Scientist: The target is a DUF4376 domain-containing protein from Pseudomonas, and the binder is a minibinder of 76 residues. The two chains are these.
Target sequence: MDDIYIYQYDGNRVFTSAFKVEDIYGSVPAGTNIAPPELKEGEFAQWDGFEWKKLSSYPVPVLPEPPVPDWTSLIAARRYQTETAGIELQGMQVATDDRSKLLINGAALRASREPGYTLRWKTGDGFIDLSGAQVLAMADAVADHVQRCFDREAELLTAVADGSITAEMLEQGWPQMA
Starting binder: SEEELERLKREVREIFEQISSLEHEASDVYKRKKALEEAGDFGEEYLRLAARLEELMAELERKNAELAEVYRKIRQ

Modelled complex:
């Protein structure tokens, strides 16, 4: 029987280390059972909820130099960064990466159809039980967060179109992250 | 007891085997679904993959809940 590994990632979902399942005690680190690709020196792997994406640098915003900024691409990257950074809901940290959004929406669909539905939800400190109402509130909060991110993106794209866009504007006006 | 702890650890491994299988299938289905999206193909195969992905995520939710319960027992 082959060994099973957890491939752990950090707060930016970049691969850090692998652990055998047998070596995990108490709580499960953030990670996946899917192995990252082979990485050369200087390469990184970032988890998107379903697969690893290989990167040539640690994922921080890197502007193309010396050409004129591609504002549309920079704005979309900044929106996605905020969109997926997580939120705080009544003291609870809620992940908003693409996989988490899918899981939350699936749970909300069930909660909307099944009286008495409850969900055991993984947090940084372990698992908690959520009522159907709490699941719906969580899905609403995530949807509101995503909408606010896209609303800000639309505002910045208007500024691109009318020529008023600045680098400072790219760092302002986003919904507060968790 | 030490014997009970070893039983719980074996249960963890079994659940992780199931989770690993589900994650690998979900990744494959996701990649195939994305390829169809990039090709603009939203036909029957796309809908089948989308439905399968939702099923896999629901199964993963259930298995993660089982795993959480076993870890709760280990921490006691």
């Amino acid at each position: 029987m082959d060994d099973i590994y957890i491939y752990q990632y950090d707060g930016n979902r970049v691969f850090t280390s692998a652990f055998k399942v047998e070596d995990i005690y108490g709580s499960v680190p953030a990670g996946t059972n899917i192995a990252p690709p082979e990485l050369k020196e200087g390469e990184f792997a970032q988890w998107d909820g379903f697969e690893w994406k290989k990167l040539s640098s640690y994922p921080v915003p890197v502007l193309p130099e010396p050409p004129v900024p591609d504002w549309t691409s920079l704005i979309a990257a900044r929106r996605y960064q905020t969109e997926t950074a997580g939120i705080e809901l009544q003291g609870m940290q809620v992940a908003t990466d693409d996989r988490s959004k899918l899981l939350i929406n699936g749970a909300a669909l069930r909660a909307s159809r099944e009286p008495g539905y409850t969900l055991r939800w993984k947090t940084g400190d372990g698992f908690i039980d959520l009522s159907g109402a709490q699941v719906l509130a969580m899905a609403d909060a995530v949807a509101d967060h995503v909408q606010r991110c896209f609303d800000r993106e639309a505002e910045l794209l208007t500024a691109v179109a009318d020529g008023s866009i600045t680098a400072e504007m790219l760092e302002q006006g986003w919904p507060q992250m968790a | 007891s030490e014997e009970e702890l070893e039983r719980l650890k074996r249960e963890v491994r079994e659940i992780f085997e199931q989770i690993s299988s589900l994650e690998h299938e979900a990744s494959d289905v996701y990649k195939r679904k994305k390829a169809l999206e990039e090709a603009g193909d939203f036909g029957e195969e796309y809908l089948r993959l989308a439905a399968r992905l939702e099923e896999l995520m629901a199964e993963l939710e259930r298995k993660n809940a089982e795993l959480a319960e076993v870890y709760r027992k280990i921490r006691q």
How does the starting design sit?

Colleague: First, a caution: everything we say here about binding comes from computed structure models, not from measurement. In the model, two binder helices lie against strands and loops near the start of the target chain. On helix 1, Arg13 pairs with the target's Glu22 and hydrogen-bonds to the backbone of Asp2. Phe16 fills a greasy patch of Ile6, Val21 and Val28. Further along, Glu23 hydrogen-bonds to target Thr32, Ser27 to the backbone of Phe50, and Tyr30 rests on Phe50. Helix 2 adds Leu53 and Met57 against Phe50, Leu67 on Val28, and Tyr71 over Ile24, Gly26 and Val28.

Scientist: Start with Leu60Ile on helix 2. Does this variant gain or lose affinity compared with the incumbent, the best design so far?

Colleague: It is predicted to lose affinity, so the incumbent stays. Leu60 has no steady contact with the target, and the variant's complex can't be modelled reliably. The contacts therefore don't explain the drop. The two side chains are equally greasy and differ only in shape.

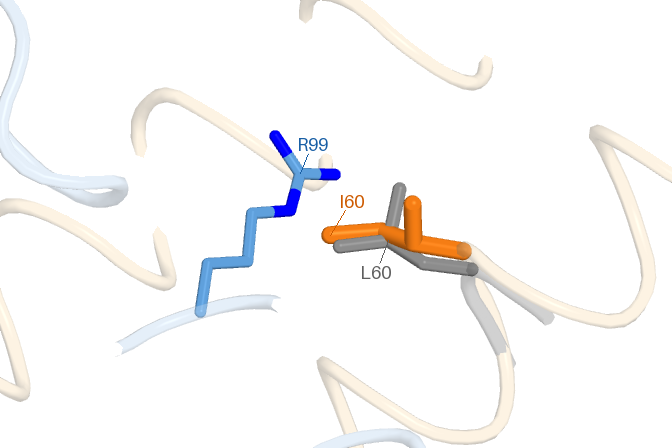
Leu60Ile, with the old side chain gray, the new one orange and target Arg99 blue, the variant laid onto the earlier pose. Only one of the repeated predictions is pictured each time, with dashes for its possible hydrogen bonds; some don't hold up in repeat predictions, and the text doesn't count them.

Scientist: Does Tyr30Pro+Leu67Gln make a better or a worse binder?

Colleague: A much worse one, by prediction, and neither substitution is kept. Tyr30 on helix 1 covers target Phe50, while Leu67 on helix 2 covers Val28. The model finds no dependable placement for the variant. Probably it suffers from giving up an aromatic ring at one greasy contact and putting a polar side chain at the other, but the pair can't be split.

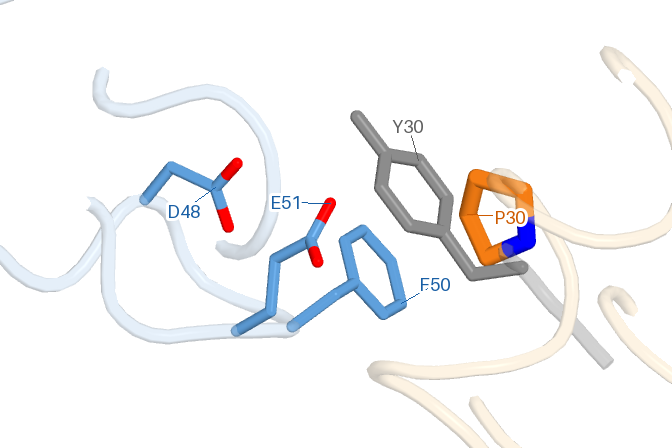
Tyr30Pro from the double variant, laid onto the earlier pose, with target Asp48, Phe50 and Glu51.

Scientist: Next, Phe16Lys on its own. Does it bind the target more or less avidly?

Colleague: Far less avidly, according to the model, and the incumbent stands. Phe16 sits mid-interface on helix 1, against the target's Ile6, Val21 and Val28. With lysine there, the complex loses any trustworthy arrangement. The likely reason is that a charged side chain suits a greasy patch poorly. As this is a single substitution, the loss belongs to position 16.

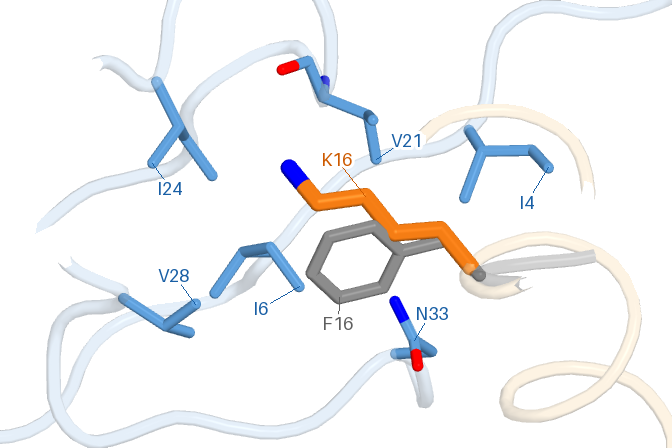
Phe16Lys laid onto the earlier pose, with target Ile4, Ile6, Val21, Ile24, Val28 and Asn33.

Scientist: Rate Arg13His+Glu69Ile: helps, hurts, or neutral?

Colleague: It hurts, the prediction says, and is dropped. Arg13, on helix 1, touches target Met1, hydrogen-bonds to the backbone of Asp2 and forms a salt bridge with Glu22. Glu69, on helix 2, has no steady target contact. The variant's pose is too uncertain to read. Histidine is smaller and usually carries less positive charge, so a weaker answer to Glu22 may be part of it, though Glu69Ile could contribute.

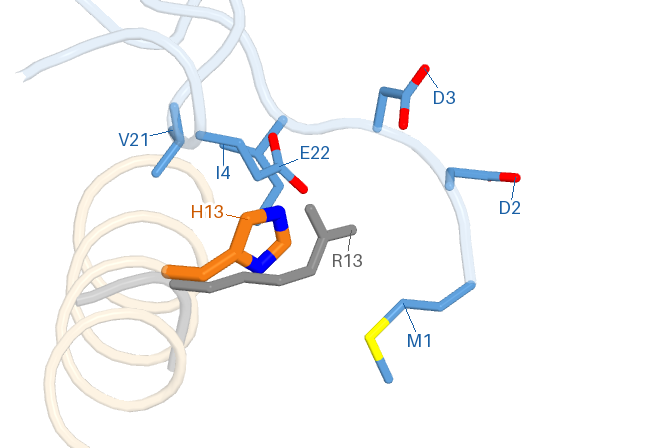
Arg13His laid onto the earlier pose, with target Met1, Asp2, Asp3, Ile4, Val21 and Glu22.

Scientist: And Arg13Leu+Glu61Asp? Which way does binding move?

Colleague: Downward: predicted binding deteriorates, and the incumbent remains. Leucine has no charge to offer the target's Glu22 and can't hydrogen-bond to the Asp2 backbone through its side chain. That probably matters, since Glu61 on helix 2 makes no steady contact and aspartate keeps its charge. Still, the two changes come together, and the model gives no reliable pose to check.

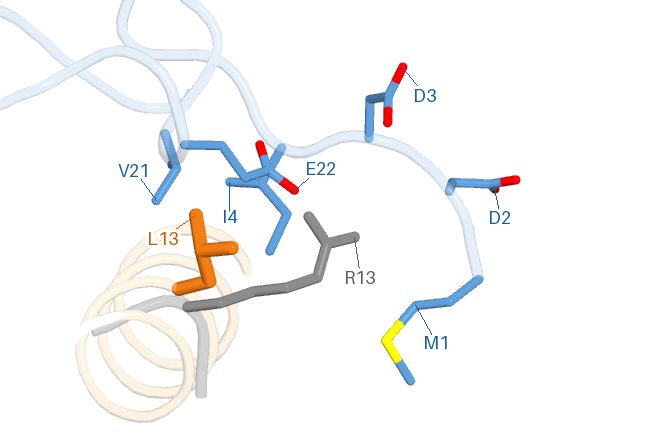
Arg13Leu laid onto the earlier pose, with target Met1, Asp2, Asp3, Ile4, Val21 and Glu22.

Scientist: Now the end of helix 2: Ile74His+Arg75Ser. Is affinity gained or lost?

Colleague: Neither; computed affinity is about the same, and the incumbent is retained. Arg75 lies against the target's Gly26, and serine gives that contact up. Position 74 has no steady contact before or after. The Gly26 contact seems to be worth little, at least when both residues change together.

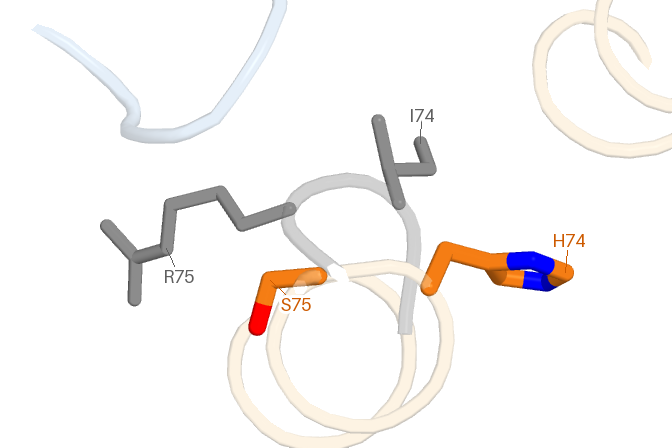
Arg75Ser and Ile74His, with the old binder laid onto the new pose and no target residue close enough to draw.

Scientist: Back to position 60, this time Leu60Glu. A better binder or a worse one?

Colleague: Neither; it is predicted to stay comparable, and the incumbent holds. The new glutamate forms a salt bridge with the target's Arg99, where leucine had no steady contact. Opposite charges explain the new pairing, but it brings no overall gain. An added contact is not automatically an improvement.

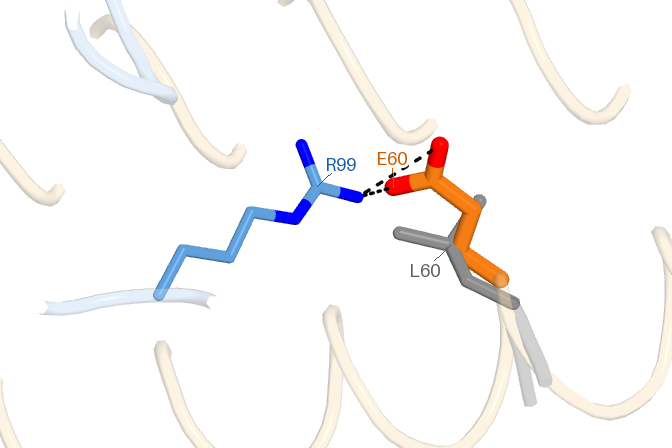
Leu60Glu, old side chain gray and new one orange, beside target Arg99.

Scientist: What about Ser21Pro+Asn64Tyr, one substitution on each helix? More avid or less?

Colleague: Far more avid, by prediction. Both substitutions carry forward in a new incumbent. Neither original residue has a steady target contact. Pro21 still has none, whereas Tyr64 now rests on the target's Val28, a natural partner for a large aromatic ring. Tyr71 also reaches Ser27, while Phe16 lets go of Val28. Tyr64 offers a visible reason for the gain, but Pro21 could matter too, and nothing here separates them.

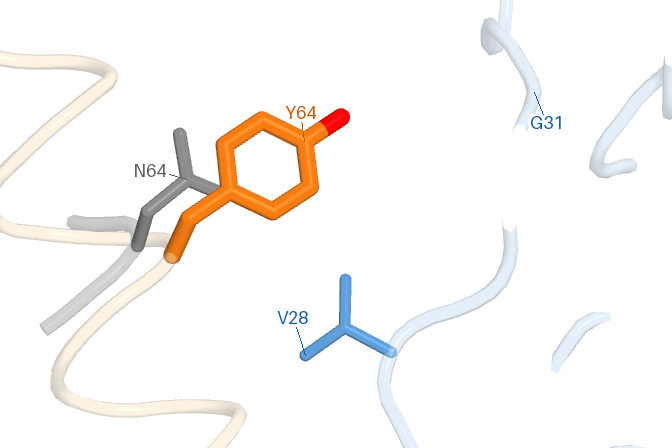
Asn64Tyr, old side chain gray and new one orange, with target Val28 and Gly31.

Scientist: On that new incumbent, rate Tyr30Leu+Ile74Val: helps, hurts, or neutral?

Colleague: It hurts badly in the prediction, so neither is kept. Tyr30 now contacts target Phe50 and Glu51, and Ile74 touches Tyr25. The variant has no pose worth trusting. Leucine is greasy but lacks a ring to set against Phe50, which may explain much of the loss. Ile74Val only trims a side chain, yet its share remains unknown.

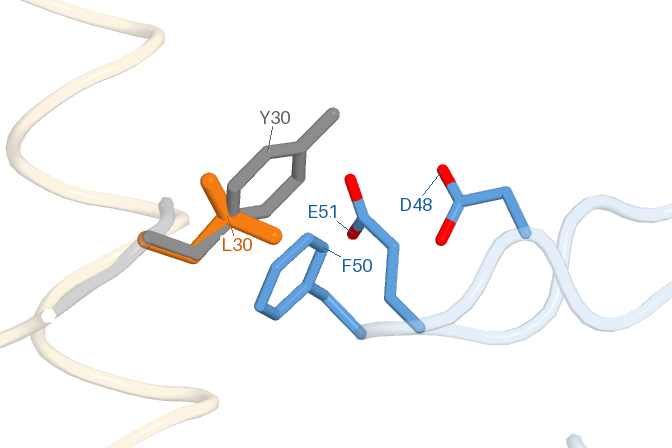
Tyr30Leu laid onto the earlier pose, with target Asp48, Phe50 and Glu51.

Scientist: Tyr71Asn alone, then. In which direction does binding go?

Colleague: No clear direction: predicted binding is about the same, and the incumbent keeps Tyr71. Before, that tyrosine spans target residues Ile24 to Val28 and hydrogen-bonds to the backbone of Ile24. Asn71 keeps only Ser27 and Val28, with a hydrogen bond to the Val28 backbone. Tyr64 loses Val28 and Arg75 loses Gly26, but Val12 and Phe16 both pick up Val28. These gains may offset the losses.

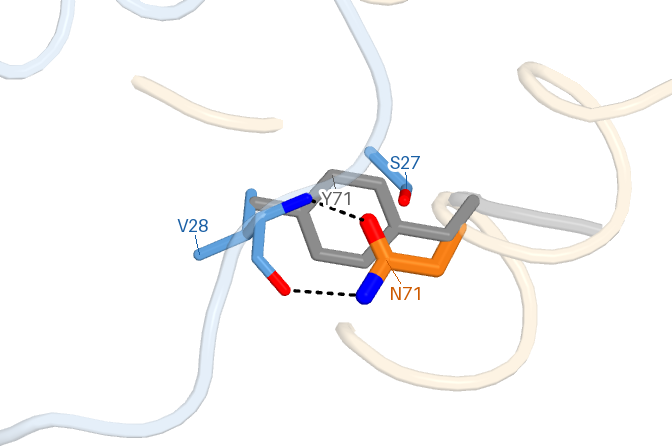
Tyr71Asn, with the old binder laid onto the new pose beside target Ser27 and Val28.

Scientist: Does Val12Met+His24Phe, both on helix 1, gain or lose affinity?

Colleague: It loses affinity in the prediction, and the incumbent stays. His24 touches the target's Asn33 and Ile34; Phe24 keeps only Ile34. A greasy ring is probably a poorer match for polar Asn33. At position 12 the contact is marginal either way, grazing Val21 before and Val21 and Glu22 after. Arg75 also loses Gly26. The two substitutions can't be judged apart.

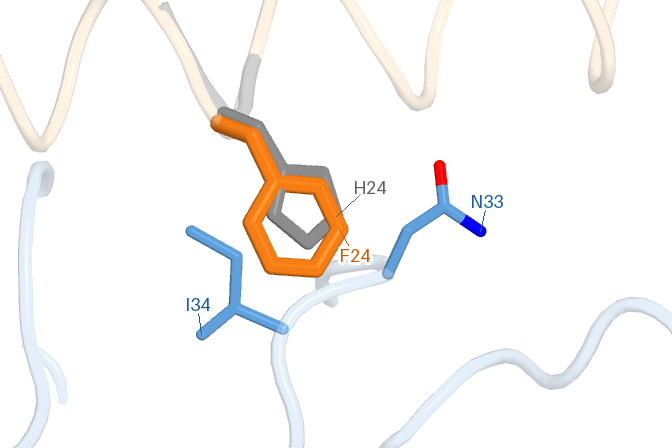
His24Phe, with the old binder laid onto the new pose beside target Asn33 and Ile34.

Scientist: Could Arg13Tyr+Ser20His make a better binder?

Colleague: No, a far worse one is predicted, and both are rejected. Tyr13 keeps the hydrogen bond to the Asp2 backbone and touches target Met1, Ile4 and Val21, but the salt bridge with Glu22 is gone. Losing that charge pair is a plausible cause. His20 still contacts Asn33, as Ser20 does, though His24 no longer reaches it. The bulkier residue at 20 may share the blame.

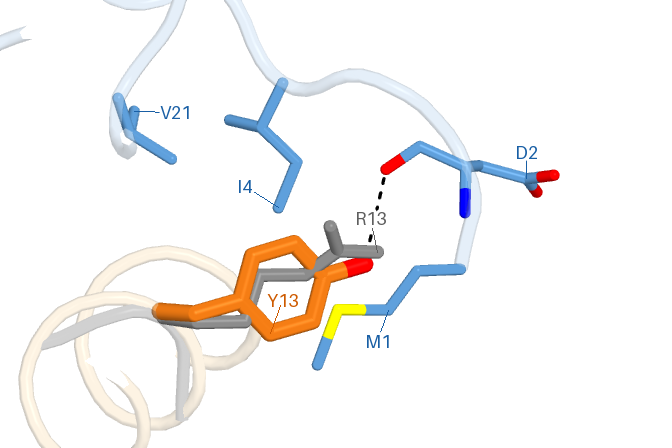
Arg13Tyr, with the old binder laid onto the new pose beside target Met1, Asp2, Ile4 and Val21.

Scientist: Phe16Met+Tyr30Trp next. Is it more or less avid than the incumbent?

Colleague: Less avid, by prediction, so the incumbent is unchanged. The new residues themselves look well placed: Met16 reaches the target's Ile4, Ile6 and Val21, and Trp30 keeps Phe50 and Glu51. Glu23 even gains Asn33. The losses are on helix 2, where Tyr64 leaves Val28 and Tyr71 gives up Gly26 and its hydrogen bond to the Ile24 backbone. Those may outweigh the local gains, but which substitution causes them is unclear.

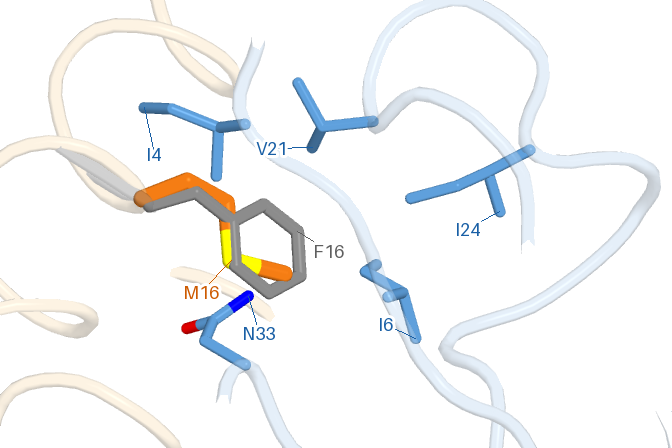
Phe16Met, with the old binder laid onto the new pose beside target Ile4, Ile6, Val21, Ile24 and Asn33.

Scientist: Rate Tyr64Arg+Tyr71Met, which removes two tyrosines from helix 2.

Colleague: It helps, the model predicts, and both substitutions move into a new incumbent. Arg64 has no steady target contact, so the Tyr64 contact with Val28 is dispensable here. Met71 keeps Ile24, Ser27 and Val28 but loses the hydrogen bond to the Ile24 backbone. Elsewhere, Phe16 gains Ile4 and Ile24, and Phe42 gains Thr72. Methionine's greasy side chain suits Ile24 and Val28, which may help, but the pair shares the credit.

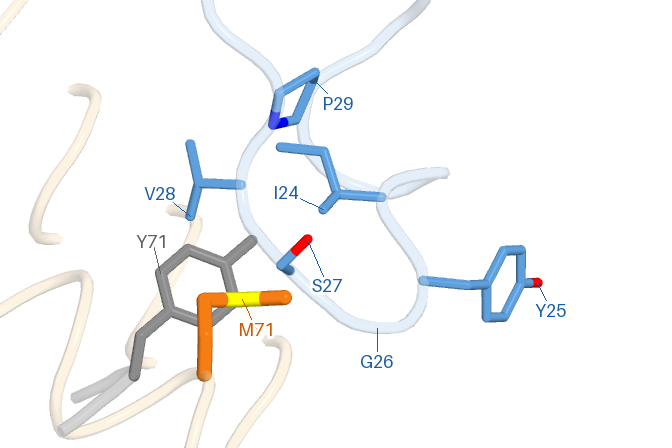
Tyr71Met, old side chain gray and new one orange, with target Ile24, Tyr25, Gly26, Ser27, Val28 and Pro29.

Scientist: With Arg64 and Met71 in place, which way does Ser27Leu+Gly43Glu push binding?

Colleague: Sharply downward in the prediction, and neither is kept. Ser27, on helix 1, hydrogen-bonds to the backbone of target Phe50. Leucine's side chain can't do that and is larger, a likely source of trouble. Gly43, in the loop between the helices, only grazes Arg79. The variant can't be placed with confidence, so the effect of Glu43 stays open.

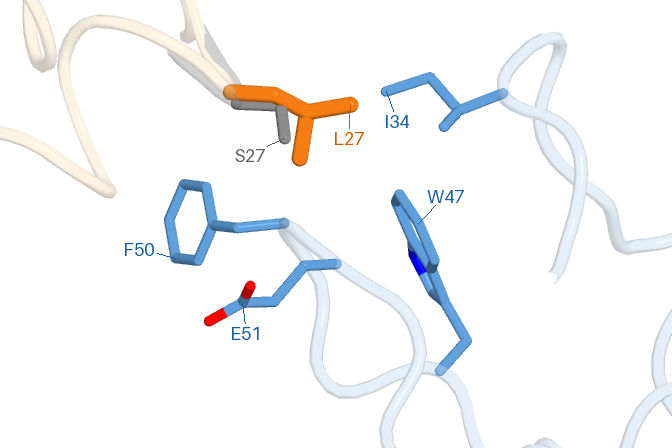
Ser27Leu laid onto the earlier pose, with target Ile34, Trp47, Phe50 and Glu51.

Scientist: Ser20Thr+Lys34Glu: is affinity gained or lost?

Colleague: Lost, according to the prediction; the incumbent stands. Thr20 still touches target Asn33, and position 34 has no steady contact either way. Lys31 gains a salt bridge with Glu51. Against that, Lys33 loses its salt bridge with Asp70, and Phe42 loses Thr72 and its own backbone's hydrogen bond to Arg79. Those losses may outweigh the gain, but the contacts don't show which substitution is responsible.

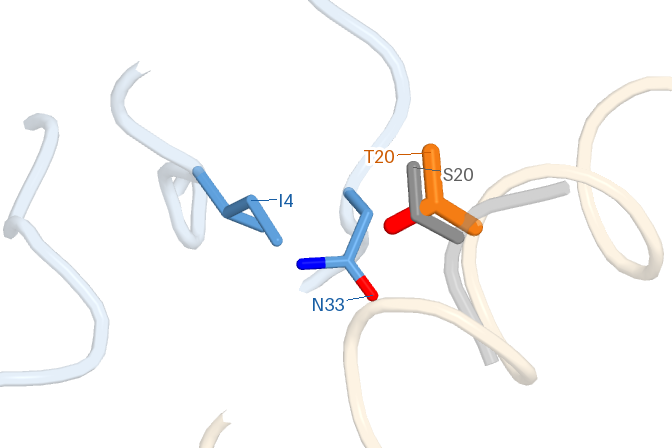
Ser20Thr, old side chain gray and new one orange, with target Ile4 and Asn33.

Scientist: Return to position 16 with Phe16Tyr alone. Better binder or worse?

Colleague: Better, by prediction, and Tyr16 joins the incumbent. It keeps the target's Ile6, Val21, Ile24 and Asn33 and gives up Ile4. The ring that suits this greasy patch is preserved. No new contact accounts for the improvement, so its cause remains open.

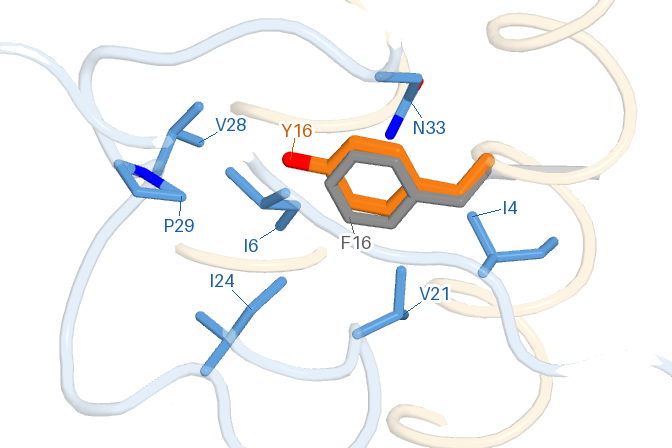
Phe16Tyr, old side chain gray and new one orange, with target Ile4, Ile6, Val21, Ile24, Val28, Pro29 and Asn33.

Scientist: Which design is the overall best, then?

Colleague: This one, which carries Phe16Tyr, Ser21Pro, Asn64Arg and Tyr71Met relative to the start. It is predicted to be far better than the starting design, and its modelled interface is confident.
Final binder: SEEELERLKREVREIYEQISPLEHEASDVYKRKKALEEAGDFGEEYLRLAARLEELMAELERKRAELAEVMRKIRQ

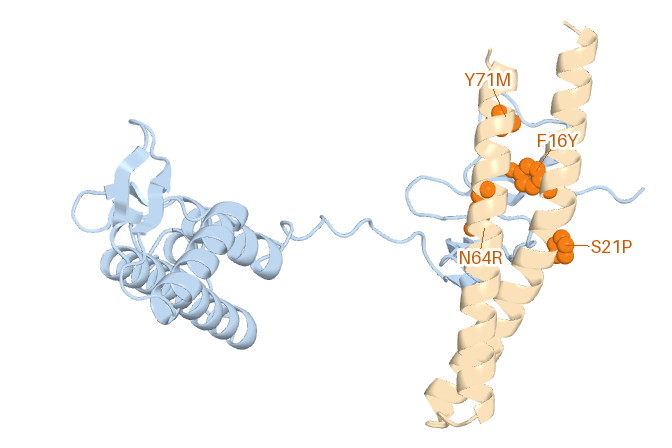
The whole final complex, target pale blue and binder pale orange, with side chains that differ from the start as orange spheres.

Scientist: So what does this target want from a binder?

Colleague: The predictions favor a helix 1 that does most of the work. At 16, keep an aromatic ring over Ile6, Val21 and Ile24: tyrosine beats phenylalanine, lysine is very poor, and methionine appears only in a losing pair. At 13, keep arginine for Glu22 and the Asp2 backbone; histidine, leucine and tyrosine all lose, though always with a partner substitution. At 30, an aromatic ring against Phe50 looks wise. Proline and leucine sit in badly losing pairs, and tryptophan in a milder one.

Small, polar Ser27 suits the Phe50 backbone, and Ser20 and His24 are best left alone beside Asn33. The evidence for all three comes from pairs.

Helix 2 is more forgiving in places. Position 71 accepts tyrosine or asparagine about equally, and methionine belongs to a winning pair. Position 64 can hold tyrosine or arginine in improving pairs, so direct contact isn't essential there. Leu67 is worth keeping greasy over Val28, with the caution that glutamine is tested only beside Tyr30Pro.

Avoid charge in the greasy patch around position 16, and avoid giving up Arg13's charge. Don't judge a substitution by contact gains alone, either: Leu60Glu gains a salt bridge without predicted benefit, while Phe16Tyr improves without a new contact.